# Side-chain changes in a minibinder against a Nocardia nitroreductase/quinone reductase family protein

The target was a nitroreductase/quinone reductase family protein from Nocardia.

Target sequence: MVIITTTGAKSGRAITNPLVYLPDGDRIVLIASNGGADKHPAWYFNLLADPELTLEVGSETYRGKAELVADPERTALYDRMVERLPGFAEYRDKTSREIPVFAVYRTS

Starting minibinder sequence: MSIAEVLEEILGDPGLDENLTVKAMKILADNAENNELFAPKEVVLALLKAILKNPRFKSYPKFSELKTAVEKLMKKVKAQ

All structures, and all judgments of whether a change strengthened, weakened or preserved binding, were computed rather than measured.

## Aspartate 17 to glutamine

The first change, binder aspartate 17 to glutamine, was classified computationally as strongly affinity-reducing. Asp17 lay in a loop against target Gly58. The variant could not be placed reliably on the target, so its contacts offered no explanation. The starting sequence remained the working design.

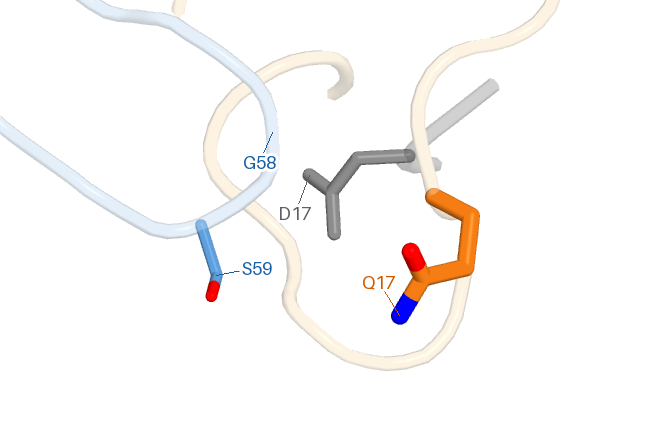
Aspartate 17 to glutamine, overlaid on the earlier pose near target Gly58 and Ser59, with the old side chain gray, the new one orange and target residues blue. Only one of the repeated predictions is pictured each time, with dashes for its possible hydrogen bonds; a bond that most other predictions lack is treated as absent in the text.

## Leucine 16 to alanine

After the change of leucine 16 to alanine, predicted affinity was about the same. This loop position lost its contact with target Met1, and binder Glu9 lost its hydrogen bond to that residue's backbone. Both interactions appeared dispensable here, but the change was not kept.

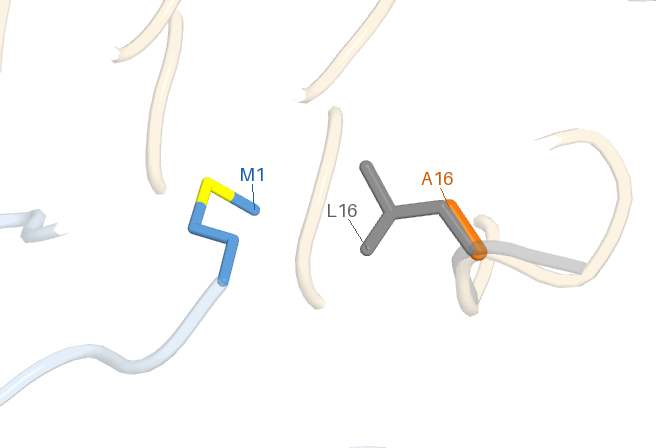
Leucine 16 to alanine, beside target Met1.

## Phenylalanine 38 to glycine

Modeling suggested that, on changing phenylalanine 38 to glycine, the binder gained affinity. The ring had rested against target Gly35, whereas the glycine only grazed target Tyr91. Nearby, binder Glu36 gained contacts with target Asn34 and Ala37, so a smaller, more flexible residue may have let the loop settle better. This variant became the working design.

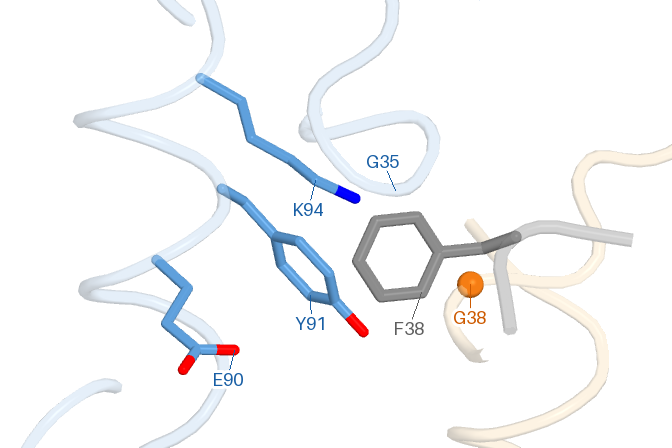
Phenylalanine 38 to glycine, with target Gly35, Glu90, Tyr91 and Lys94.

## Lysine 23 to glycine

Changing lysine 23 to glycine greatly decreased predicted affinity. From the binder's second helix, Lys23 had contacted target Ile3 and formed a salt bridge with target Glu56. Glycine kept only a faint touch on Ile3. The lost charge pair probably contributed, as may glycine's tendency to destabilize helices.

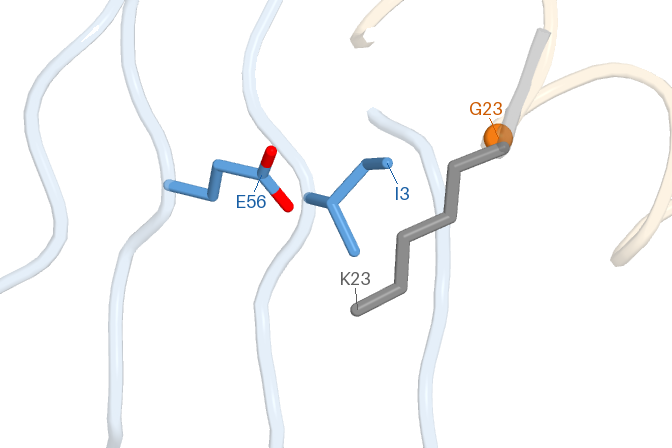
Lysine 23 to glycine, facing target Ile3 and Glu56.

## Isoleucine 27 to glutamine

As for the isoleucine 27 to glutamine variant, it was predicted to bind far worse. Ile27, on the second helix, had covered Ile3, Thr16 and Pro18 on the target's strands. Glutamine still reached Thr16 and Pro18 but lost Ile3, suggesting that a polar amide was a poor substitute for branched hydrocarbon on this largely nonpolar patch.

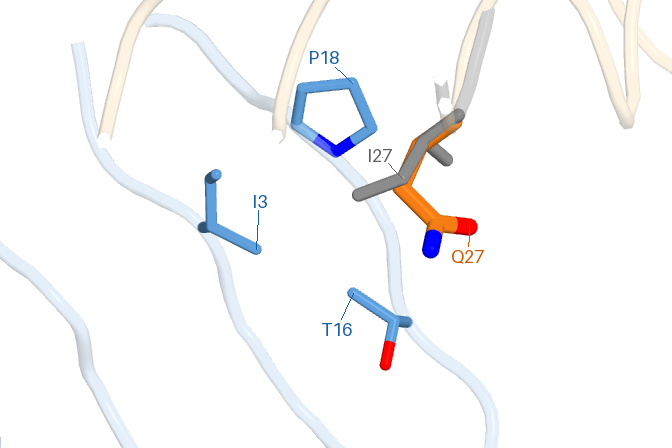
Isoleucine 27 to glutamine, with target Ile3, Thr16 and Pro18.

## Threonine 21 to valine

Threonine 21 to valine was classed as a large loss of predicted affinity. Thr21, on the second helix, had brushed target Met1, while valine made no lasting contact and the binder shifted. Binder Ile3, Val6 and Ile10 gained contacts with target Tyr91, Gly87 and Leu85, respectively. However, binder Met1 left target Leu19, and binder Glu5 lost both its contact with target Phe88 and its hydrogen bond to Tyr91. Since valine resembles threonine in shape, the hydroxyl may have helped maintain the original arrangement.

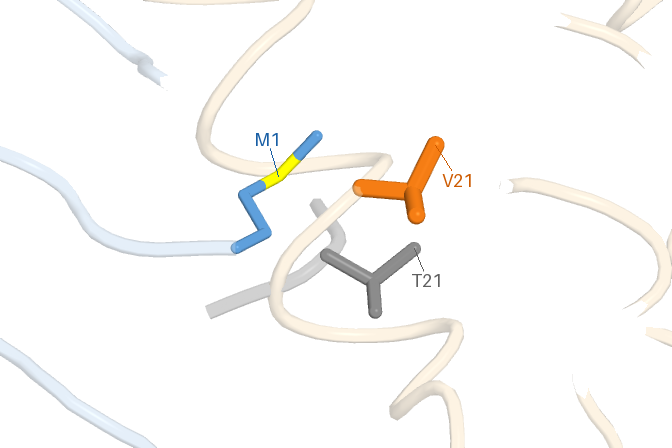
Threonine 21 to valine, near target Met1.

## Threonine 21 to asparagine

After the change of threonine 21 to asparagine, computed affinity was much lower. Asparagine made the same marginal contact with target Met1, so the interface did not explain the loss. Neither similar shape nor polarity alone had replaced threonine, which hinted at a structural role within the binder.

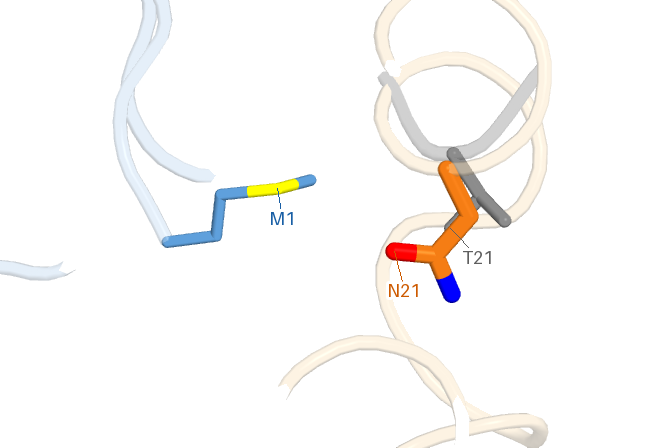
Threonine 21 to asparagine, near target Met1.

## Glutamate 36 to arginine

Modeling indicated that changing glutamate 36 to arginine cost the binder much of its affinity. Glu36, in a loop, had lain against target Asn34 and Ala37, and arginine retained only Ala37. The longer, oppositely charged side chain may have suited this target loop poorly, although no salt bridge had been broken.

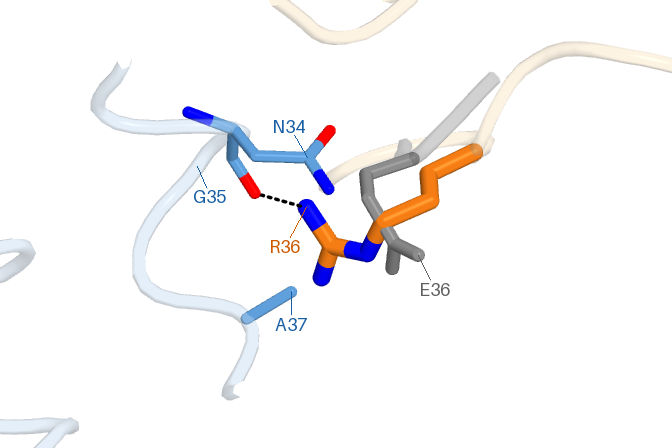
Glutamate 36 to arginine, with target Asn34, Gly35 and Ala37.

## Aspartate 17 to serine

Introducing the change of aspartate 17 to serine sharply decreased predicted affinity. Serine scarcely reached target Gly58, and binder Leu20 exchanged its contact with target Met1 for one with Gly58. With both glutamine and serine faring badly, aspartate's particular length and charge seemed to matter, perhaps in organizing the loop before the second helix.

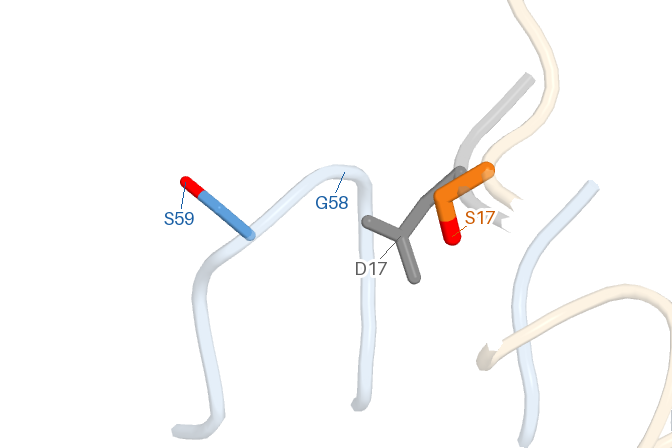
Aspartate 17 to serine, beside target Gly58 and Ser59.

## Valine 6 to isoleucine

The variant in this step, valine 6 to isoleucine, was expected to bind about as well as the working design. Val6, on the first helix, had contacted target Pro18, and isoleucine also reached target Met1 and Leu19. Elsewhere, binder Glu36 lost target Asn34. The larger side chain fitted without evident net benefit, and valine was retained.

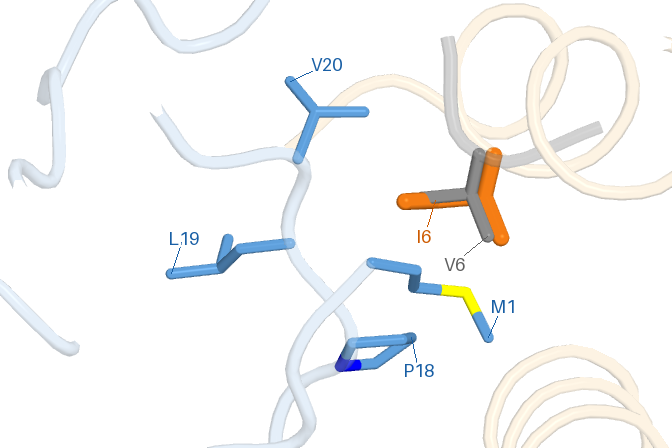
Valine 6 to isoleucine, among target Met1, Pro18, Leu19 and Val20.

## Glutamate 5 to aspartate

Glutamate 5 to aspartate was classified computationally as affinity-enhancing. Glu5, on the first helix, had lain against target Phe88 and Tyr91 and hydrogen-bonded to the latter. Aspartate preserved the Tyr91 interactions while touching target Val20 in place of Phe88. The shorter side chain may have held the same hydrogen bond with less flexibility to surrender on binding. It joined Gly38 in the working design.

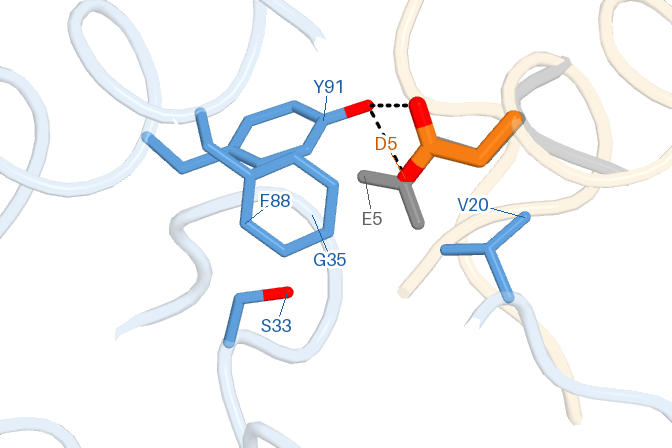
Glutamate 5 to aspartate, with target Val20, Ser33, Gly35, Phe88 and Tyr91.

## Leucine 20 to alanine

After the change of leucine 20 to alanine, predicted affinity was lower. Leu20, on the second helix, had nestled against target Met1, Ile3 and Glu56, whereas alanine merely skimmed Met1, Ile3 and Gly58. Binder Lys23 also lost its packing against Glu56, and binder Ala24 and Ile27 lost theirs against Ile3. Leucine therefore appeared to help seat the whole helix.

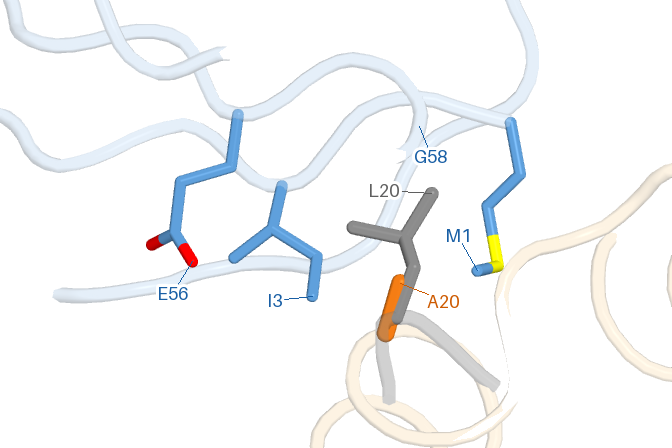
Leucine 20 to alanine, with target Met1, Ile3, Glu56 and Gly58.

## Leucine 20 to phenylalanine

Modeling suggested that, on changing leucine 20 to phenylalanine, the binder lost affinity. The ring kept leucine's partners and added target Val2, Val57 and Gly58, but binder Leu16 lost target Met1 and binder Ala24 lost target Pro18. Extra bulk seemingly disturbed the neighbors' fit. Leucine, intermediate in size between the two alternatives, stayed.

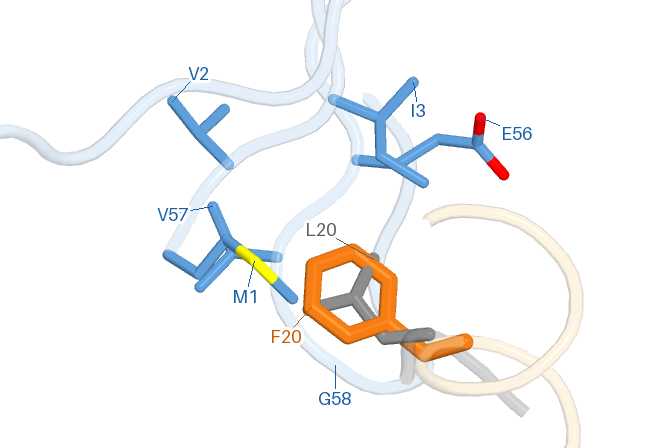
Leucine 20 to phenylalanine, with target Met1 to Ile3 and Glu56 to Gly58.

## Leucine 28 to proline

Changing leucine 28 to proline greatly decreased computed affinity. Leu28 had met target Pro18 from the second helix, and no dependable binding arrangement emerged for the variant. Proline lacks the backbone amide hydrogen used in helical hydrogen bonding, so distortion of the helix was a plausible cause.

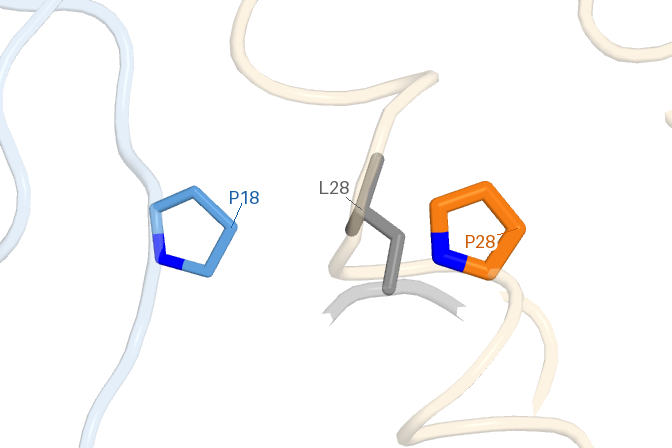
Leucine 28 to proline, overlaid on the earlier pose beside target Pro18.

## Methionine 1 to lysine

As for binder methionine 1 to lysine, that variant was predicted to bind far worse. Both versions of this terminal residue touched target Leu19 and used their backbone to hydrogen-bond with target Ser33 and the backbone of target Gly35. The unchanged contacts left the loss unexplained, although an added positive charge may have been costly to shield from water.

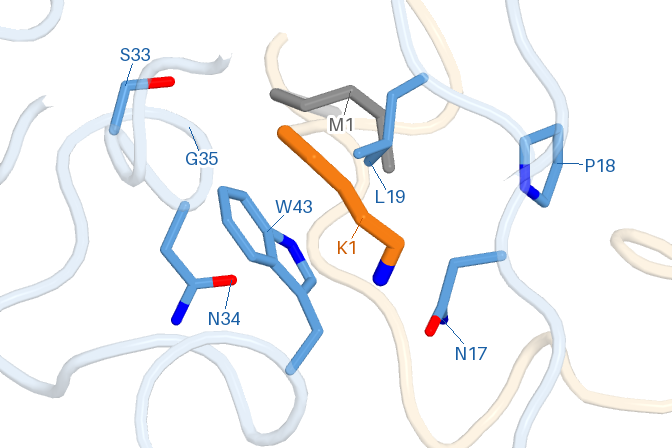
Binder methionine 1 to lysine, with target residues including Leu19, Ser33, Gly35 and Trp43.

## Methionine 1 to asparagine

Binder methionine 1 to asparagine was classed as a gain in predicted affinity. Asparagine kept the interactions with target Leu19, Ser33 and Gly35, and its side chain added hydrogen bonds to the backbone of target Val20 and Ile31. Binder Asp5 also gained contact with target Phe88, and binder Val6 with target Met1. A short, neutral amide can both donate and accept hydrogen bonds, which probably suited this site better than methionine's thioether or lysine's charge. The change entered the working design.

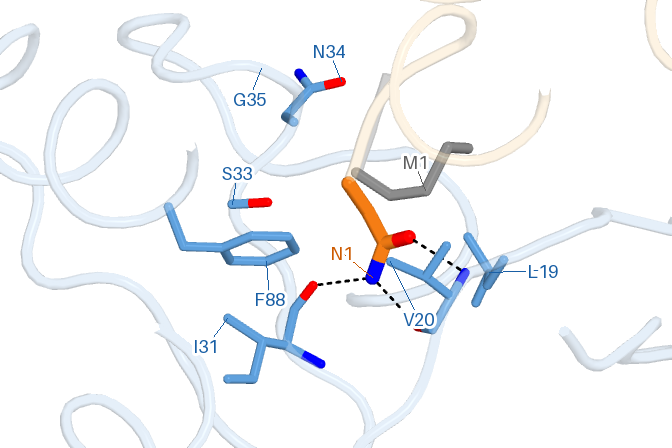
Binder methionine 1 to asparagine, with target residues including Leu19, Val20, Ile31, Ser33 and Gly35.

## Leucine 28 to phenylalanine

After the change of leucine 28 to phenylalanine, predicted affinity was essentially unchanged. The ring met target Pro18 as leucine had, and binder Asn1 gained a contact with target Phe88. The position apparently had room for a larger hydrophobic residue compatible with a helix, but the working design kept leucine.

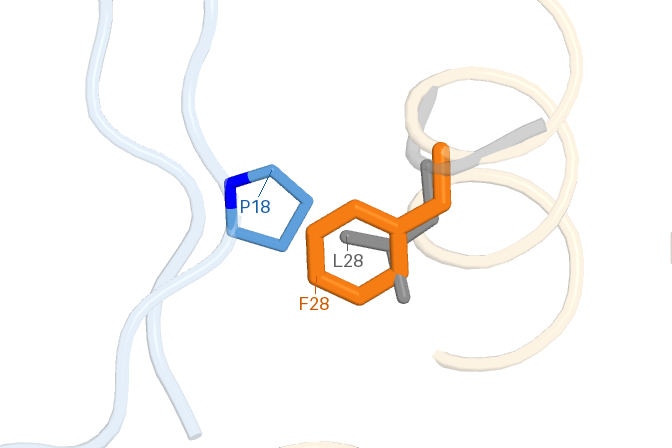
Leucine 28 to phenylalanine, beside target Pro18.

## Isoleucine 10 to glycine

Modeling indicated that, on changing isoleucine 10 to glycine, the binder lost a great deal of affinity. Ile10 had rested against target Met1 from the first helix, and the variant's placement was too uncertain to interpret. Removing the side chain may have both stripped away hydrophobic contact and loosened the helix. The change was not kept.

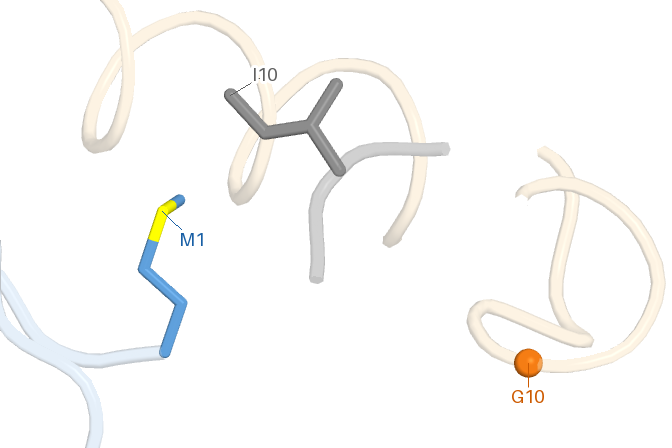
Isoleucine 10 to glycine, overlaid on the earlier pose near target Met1.

## The resulting design

The best design in the series combined phenylalanine 38 to glycine, glutamate 5 to aspartate and methionine 1 to asparagine. It was predicted to bind far better than the starting design, and its interface was modeled with confidence.

Final sequence: NSIADVLEEILGDPGLDENLTVKAMKILADNAENNELGAPKEVVLALLKAILKNPRFKSYPKFSELKTAVEKLMKKVKAQ

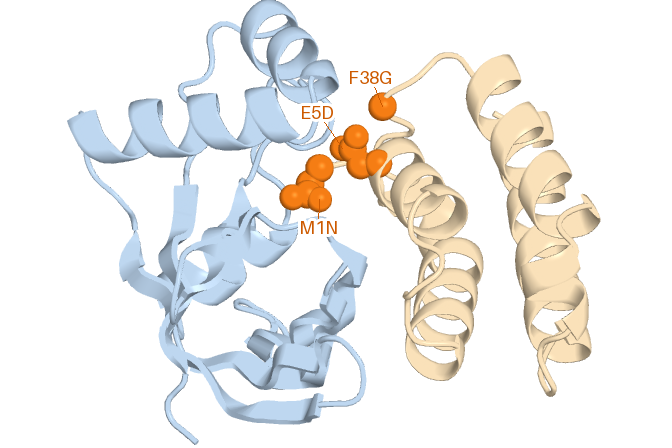
The whole final complex, with the target pale blue, the binder pale orange and the side chains that differ from the start as orange spheres.

## What the predictions favored

The predictions favored hydrophobic side chains of matched size over target Met1, Ile3 and Pro18, supplied by binder Ile10, Leu20 and Ile27. Binder positions 6 and 28 accepted larger hydrophobic residues without benefit, and position 16 tolerated alanine. Beside this patch, binder Lys23 paired with target Glu56. Binder Glu9 likewise paired with target Arg84, although that position was never varied.

Near target Val20, Ile31 and Tyr91, short polar side chains were preferred: a neutral amide at binder position 1 to bond with the target's backbone, and aspartate at position 5 to bond with the tyrosine. Opposite target Asn34 to Ala37, the binder's loop did best with glutamate at 36 and glycine at 38. Binder Asp17 and Thr21 were best left alone despite their modest contacts.

The predictions disfavored lysine at binder position 1, arginine at 36, a polar amide at 27, and glycine or proline at the helical contact positions where they were tried. At position 20 they penalized both too little bulk and too much, so a side chain that fitted alongside its neighbors was favored over one that simply touched more of the target.